# Substitutions in an antibody Fv against a GIY-YIG domain-containing protein

The target is a GIY-YIG domain-containing protein from Alphaproteobacteria.

Target sequence: MVSKSERKAAVAAWQEVPKAAGVYALRCAASGEVWVGSAPDLATIENRVLFTLRQGGNPHRSLQAAWDAHGADGVVFERLEELDPETPGVARARALKDMAARWRERLSAVAI

Starting Fv, numbered sequentially along each chain: VH: QVQLQESGPGLVKPSQTLSLTCSFSGFSLSTRGVAVGWIRQPSGKGLEWLAHISSSDGKFYNPSLKSRLTISKDTSKNQVSLKITSVTAADTAVYFCAHLKMFFLNFDYWGQGTLVTVSS VL: DIQMTQSTSSLSASVGDRVTITCRASQSINNWLNWYQQKPGKAVKLLIYYADILQSGVPSRFSGSGSGTDYTLTISSLQQEDFATYFCQQEYGTRYTFGQGTKLEIK

Co-folded model of the target and the binder:
Amino acid sequence: MVSKSERKAAVAAWQEVPKAAGVYALRCAASGEVWVGSAPDLATIENRVLFTLRQGGNPHRSLQAAWDAHGADGVVFERLEELDPETPGVARARALKDMAARWRERLSAVAI
Amino acid sequence: QVQLQESGPGLVKPSQTLSLTCSFSGFSLSTRGVAVGWIRQPSGKGLEWLAHISSSDGKFYNPSLKSRLTISKDTSKNQVSLKITSVTAADTAVYFCAHLKMFFLNFDYWGQGTLVTVSS
Amino acid sequence: DIQMTQSTSSLSASVGDRVTITCRASQSINNWLNWYQQKPGKAVKLLIYYADILQSGVPSRFSGSGSGTDYTLTISSLQQEDFATYFCQQEYGTRYTFGQGTKLEIK
Repeated sequence: MVSKSERKAAVAAWQEVPKAAGVYALRCAASGEVWVGSAPDLATIENRVLFTLRQGGNPHRSLQAAWDAHGADGVVFERLEELDPETPGVARARALKDMAARWRERLSAVAI
Repeated sequence: QVQLQESGPGLVKPSQTLSLTCSFSGFSLSTRGVAVGWIRQPSGKGLEWLAHISSSDGKFYNPSLKSRLTISKDTSKNQVSLKITSVTAADTAVYFCAHLKMFFLNFDYWGQGTLVTVSS
Repeated sequence: DIQMTQSTSSLSASVGDRVTITCRASQSINNWLNWYQQKPGKAVKLLIYYADILQSGVPSRFSGSGSGTDYTLTISSLQQEDFATYFCQQEYGTRYTFGQGTKLEIK
């Protein structure tokens, strides 16, 4: 039987956390390659990218090749920067695009 | 709030095995993209990276010392351990553990260090 | 291995001075370089990563620059608390090496 205290704790934990939009990257230190992309939900894209790499089905051929050669310890995922959650909805797509472009330039990265 | 603390024997005799433990708080080694590493500094000398262990249990060793090093973790206890076999006076140093971000490979939080002296 | 050379082992300066500390790699490291500050009795502190990105909580008087094989750490106006030893560290590839350090002393 679930206690009232356990039910209240479950509700509190389930309370919706805002989606973290932003810019992410992957790096293969052995090859020197860096890939930068953006997403409206960084948690979702992180899980999807890693899942497709483990399956061998990631659409970015150079990224999949680096993963196949070096594995999970050799190709590292990072969240580079989160979009300000106060960014107005109409400006969010442009802000993400601009943020990703700045990071791609800074890290000499491939677009993904 | 990230904190790391080294513990070790203080004094070890030559030819013995040096065992070090890093206890940490404010982060978890179950989190993707993080690691804990060991760096040492002999008195009046520079820093030497020894090893690190990632959240995915990837183990990385300084090649010049690899045959003598063993790194391990206990994620549930928030601890990382390092063993150095067959120690000599050259292993006398301050030993640091540090949090490592795996993407930039930067040691962003360090412990205070623990002195280990190898002496008869 | 990539050798990291800090040609100056010790540097004397006064509060308010602009200070530059240099680090040279034995090969190109494509900005994969970090800077650290070490004071006796204190935890080592990361200052700069990826050649020029300031670590959170580090004062803006610290900056990094450089490319290829040559990198610098600049302190634009030296403060009393900045007297310390400074190390560079390369992380290009999987074998990490540190420079031998530059001790910044009060004049």

Every structure and binding outcome described here is computed rather than measured.

## Design 1: VH F104→A

Against the starting template, VH F104→A loses heavily on predicted affinity. In the template, this CDR-H3 phenylalanine rests on L80 in a target strand. The alanine variant cannot be placed reliably, so its contacts are unknown, but a methyl group probably leaves this hydrophobic surface uncovered.

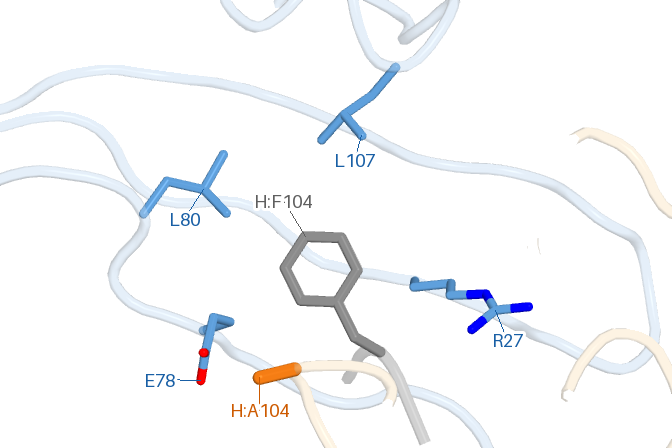
VH F104→A overlaid on the template pose near target R27, E78, L80 and L107, with the old side chain gray, the new one orange and target residues blue. Dashes in these pictures mark polar contacts in a single prediction; only those that persist from model to model count as bonds in the text.

## Design 2: VL Y50→R

Next to the template, VL Y50→R is predicted to bind far worse. The CDR-L2 tyrosine hydrogen-bonds to the backbone of target R106 and lies against target L107. Arginine keeps the packing but loses the hydrogen bond, and the pose shifts. Positive charge near target R106 may add to the cost.

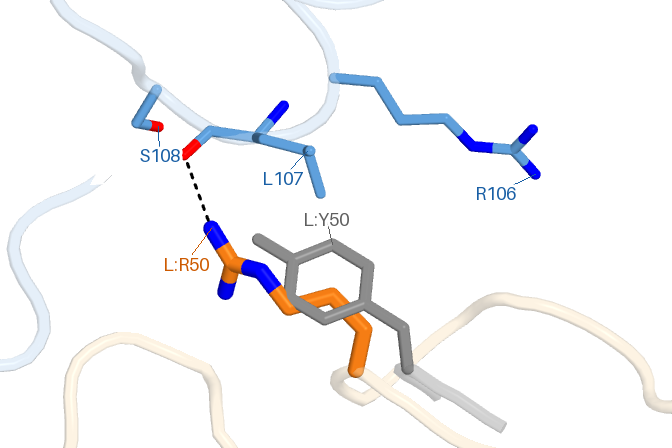
VL Y50→R with target R106, L107 and S108.

## Design 3: VH S54→T

With VH S54→T, the modelled Fv grips the target better. Serine at this CDR-H2 position hydrogen-bonds to D73 in a target loop. Threonine preserves the bond and also packs against the aspartate, suggesting that its extra methyl group improves the fit without displacing the hydroxyl. This design becomes the template.

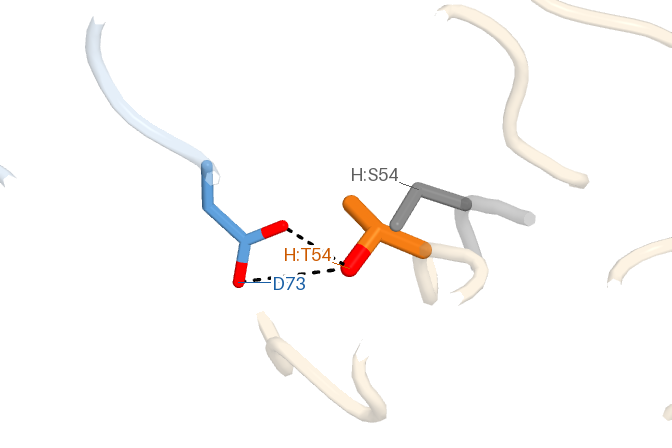
VH S54→T with target D73.

## Design 4: VL W32→F

Against the template, VL W32→F is expected to lose substantially on binding. The CDR-L1 tryptophan spans target R27 and V34, whereas phenylalanine reaches only R27. VL I53 also loses contact with target W103. The smaller ring appears unable to cover the surface that the indole occupies.

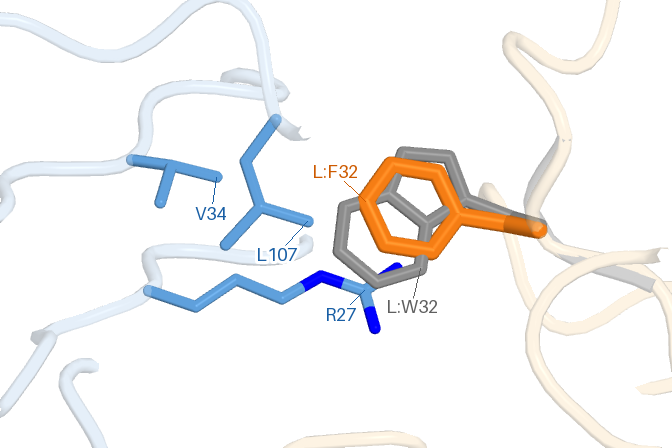
VL W32→F with target R27, V34 and L107.

## Design 5: VL W32→D

The binding prediction for VL W32→D is a large loss. Aspartate trades the packing on target R27 and V34 for a salt bridge to R27. VH R32 gains a hydrogen bond to the target A72 backbone, but VH F60 leaves target D73, VH F103 leaves target L107, and VL Y50 loses its bond to the target R106 backbone. Together with the phenylalanine result, this suggests that neither a complementary charge nor a smaller ring replaces the broad face of tryptophan.

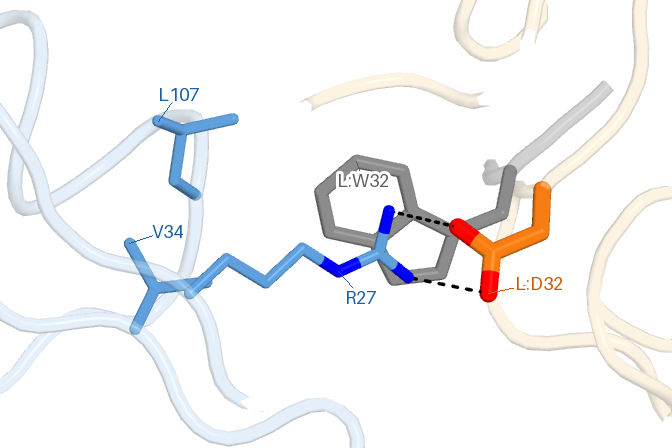
VL W32→D with target R27, V34 and L107.

## Design 6: VL G93→L

Essentially no effect on affinity is expected from VL G93→L. The CDR-L3 glycine has no persistent target contact, and leucine only grazes target A29 and A30. VL T94 gains packing on target A29, while VH F60 loses it on target D73. The position seems peripheral enough to accept bulk without benefit, and the template keeps glycine.

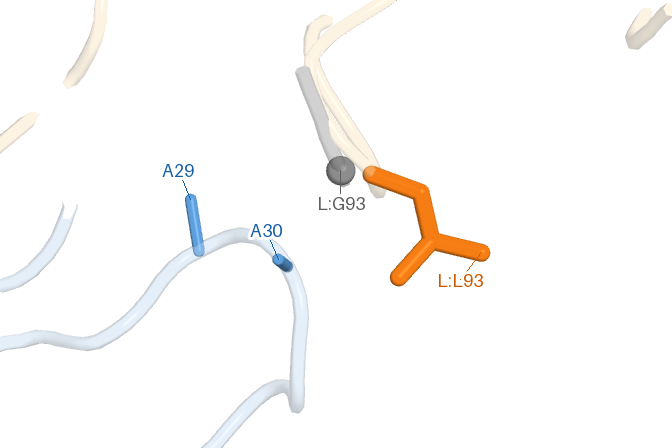
VL G93→L with target A29 and A30.

## Design 7: VH S56→D

Compared with the template, VH S56→D loses on predicted affinity. The CDR-H2 serine hydrogen-bonds to target D73, whereas aspartate sets a negative charge beside that carboxylate. The contact of VH F60 with target D73 also disappears. Exchanging a hydrogen bond for repulsion plausibly explains the decline.

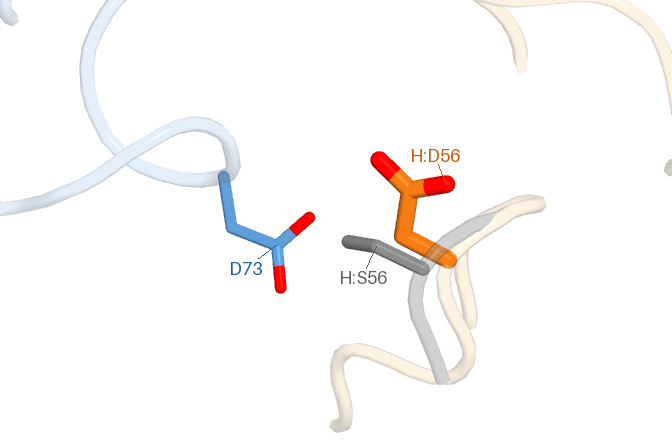
VH S56→D with target D73.

## Design 8: VH T54→F

Relative to the template, VH T54→F is computed to bind much more weakly. Threonine both hydrogen-bonds to and packs against target D73; with phenylalanine, no dependable pose emerges. The ring lacks a hydroxyl and is probably too large for a site that accommodates serine and favors threonine.

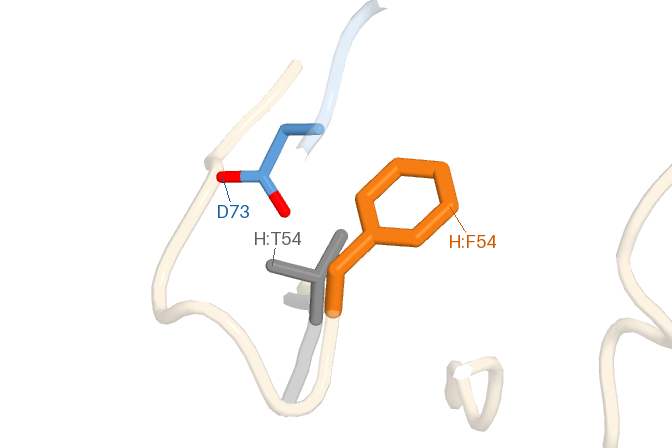
VH T54→F overlaid on the template pose beside target D73.

## Design 9: VH F104→E

With VH F104→E, the predicted grip on the target is far weaker. In the current template, phenylalanine lies against target L80 and L107. The variant's pose is too uncertain to assign contacts, but a carboxylate would presumably suit these leucines poorly and might be repelled by target E78. Like alanine, glutamate removes a large nonpolar surface.

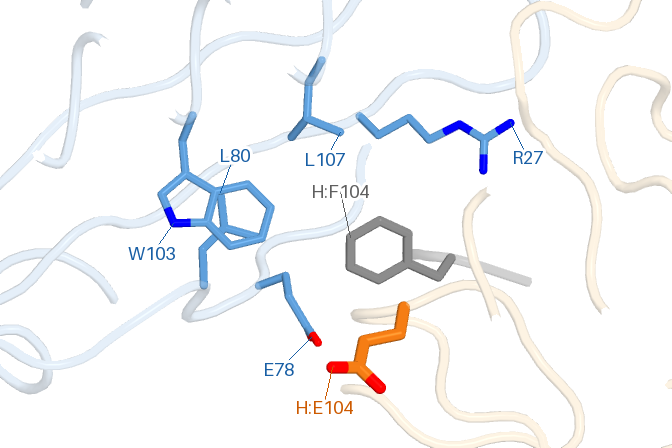
VH F104→E overlaid on the template pose near target R27, E78, L80, W103 and L107.

## Design 10: VH G33→R

Against the template, VH G33→R is expected to lose on binding. The CDR-H1 glycine merely brushes target V76. Arginine forms a salt bridge with target E46, packs against target V76 and F77, and hydrogen-bonds to the F77 backbone, while neighboring VH R32 loses its contact with target L50. These mostly added contacts do not readily explain the outcome, although the loop may depend on the backbone freedom of glycine.

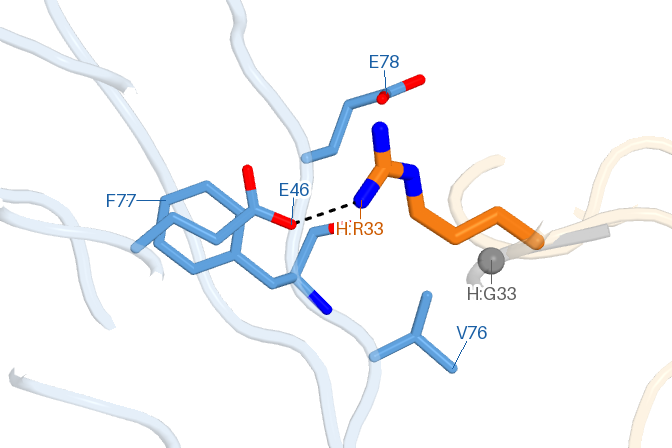
VH G33→R with target E46, V76, F77 and E78.

## Design 11: VH R32→E

The computed result for VH R32→E is a large loss of binding. This CDR-H1 arginine rests on L50 in a target helix, despite the nearby positive charge of target R54. Glutamate forms a salt bridge with R54 but gives up the L50 contact. The packing may matter more than the new charge pair. Target E46, which pairs with the arginine in the starting complex, may also disfavor an acid here.

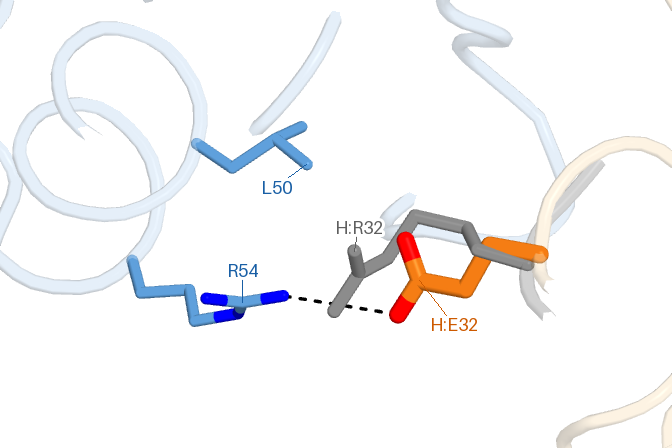
VH R32→E with target L50 and R54.

## Design 12: VH F104→W

The predicted effect of VH F104→W on affinity is beneficial. Tryptophan retains the packing on target L80 and L107, reaches target W103 and hydrogen-bonds to target E78. Meanwhile, VH F60 loses contact with target D73, and VH F103 with target L107. The indole probably succeeds by enlarging the nonpolar surface that alanine and glutamate remove, while offering an NH donor to the nearby carboxylate. This design, which also carries VH T54, becomes the template.

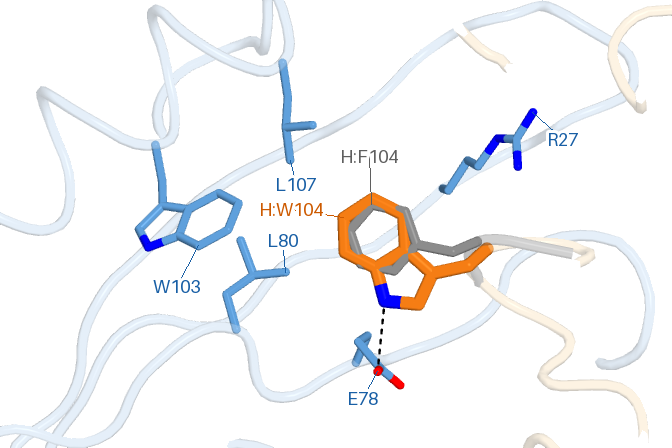
VH F104→W with target R27, E78, L80, W103 and L107.

## Design 13: VL Y50→K

Against the new template, VL Y50→K loses on modelled affinity. Lysine still touches target L107 but lacks the tyrosine's hydrogen bond to the target R106 backbone. A backbone hydrogen bond gained between VL E91 and target R27 apparently does not compensate. As with arginine, a flexible cation seems a poor replacement for the phenol.

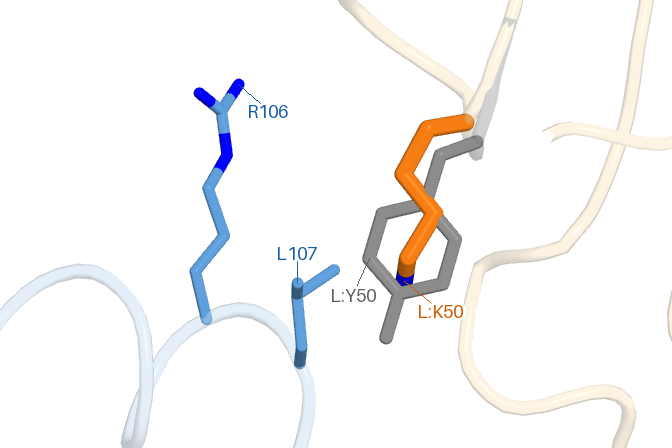
VL Y50→K with target R106 and L107.

## Design 14: VL E91→Q

Next to the template, VL E91→Q is predicted to bind about equally well. The CDR-L3 glutamate forms a salt bridge with target R27, whereas glutamine engages that residue through a backbone hydrogen bond. VH F60 regains contact with target D73, and VL T94 meets target A30. The salt bridge appears replaceable, but the substitution is not carried forward.

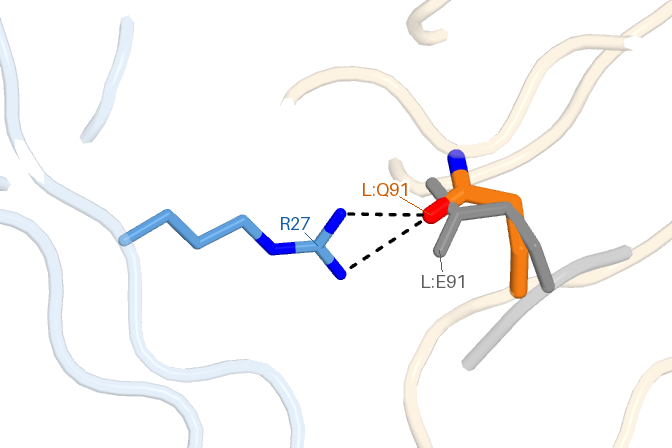
VL E91→Q with target R27.

## Design 15: VH F103→T

With VH F103→T, the Fv is expected to hold the target far less tightly. This CDR-H3 phenylalanine sits across target strand residues A25, L26, R27, V76, E78 and L80, and makes a backbone hydrogen bond to R27. The threonine variant yields no trustworthy pose. Its short, polar side chain probably cannot fill this central site.

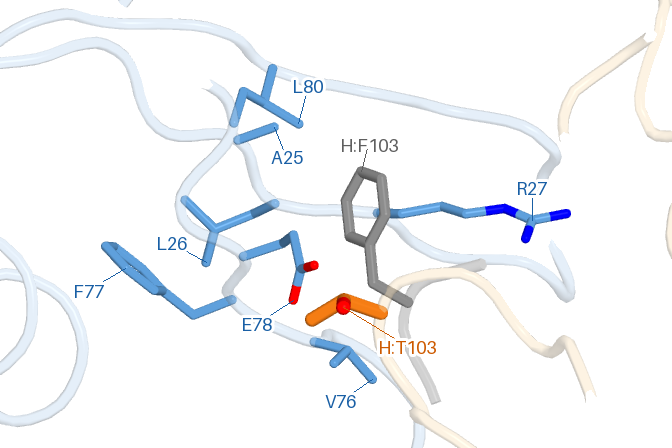
VH F103→T overlaid on the template pose near target A25, L26, R27, V76, F77, E78 and L80.

## Design 16: VL E91→G

Against the template, VL E91→G is predicted to win on binding. The salt bridge to target R27 gives way to a backbone hydrogen bond, and neighboring VL Y92 gains its own backbone bond to R27. Glutamine makes the same exchange at VL position 91 without a predicted gain, so the advantage may come from glycine letting the loop bring VL Y92 into place. This design becomes the template.

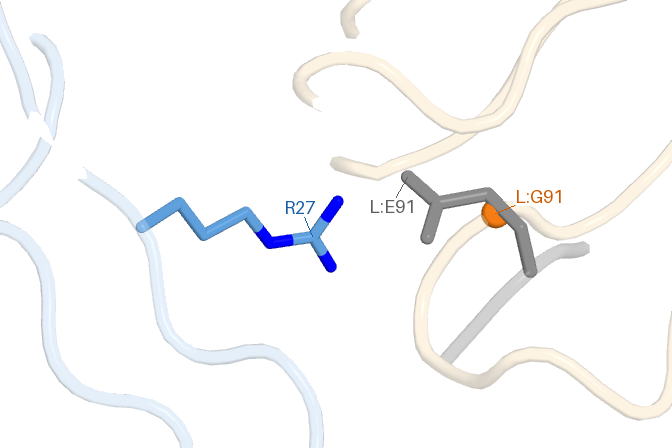
VL E91→G with target R27.

## Combined substitutions: VH S54→T / VH F104→W / VL E91→G

Design 16 is the best overall, with predicted binding far better than that of the starting Fv and a confidently modelled interface.

Final sequence: VH: QVQLQESGPGLVKPSQTLSLTCSFSGFSLSTRGVAVGWIRQPSGKGLEWLAHITSSDGKFYNPSLKSRLTISKDTSKNQVSLKITSVTAADTAVYFCAHLKMFWLNFDYWGQGTLVTVSS VL: DIQMTQSTSSLSASVGDRVTITCRASQSINNWLNWYQQKPGKAVKLLIYYADILQSGVPSRFSGSGSGTDYTLTISSLQQEDFATYFCQQGYGTRYTFGQGTKLEIK

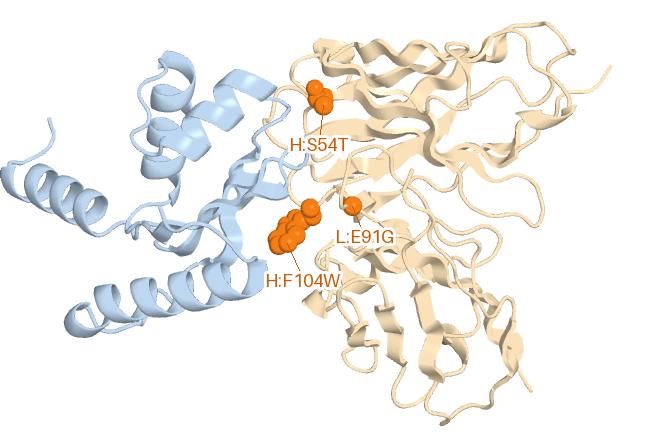
The final complex, with the target pale blue, the Fv pale orange and VH S54→T / VH F104→W / VL E91→G marked by orange spheres.

## What the predictions favor

The predictions favor large aromatic side chains over the target's strands and adjoining helix. VH F103 covers the surface around target A25 to R27 and V76, VH W104 covers target L80 and L107 while bonding to E78, and VL W32 spans target R27 and V34. Every smaller replacement tested at these positions sharply weakens predicted binding.

Around this core, target D73 is best matched by small hydroxyl-bearing residues, threonine at VH 54 and serine at VH 56. Tyrosine at VL 50 suits target R106 and L107, with the unvaried VL D52 and I53 also contacting that helix. Arginine at VH 32 suits target E46 and L50. Glycine is preferred to arginine at VH 33, and is the best residue tested at VL 91, where backbone hydrogen bonds engage target R27.

The predictions disfavor a bulky ring at VH 54, an acid at VH 56 and a cation at VL 50. They also argue against giving up packing for a charge pair: the new salt bridges at VL 32, VH 32 and VH 33 all accompany weaker predicted binding.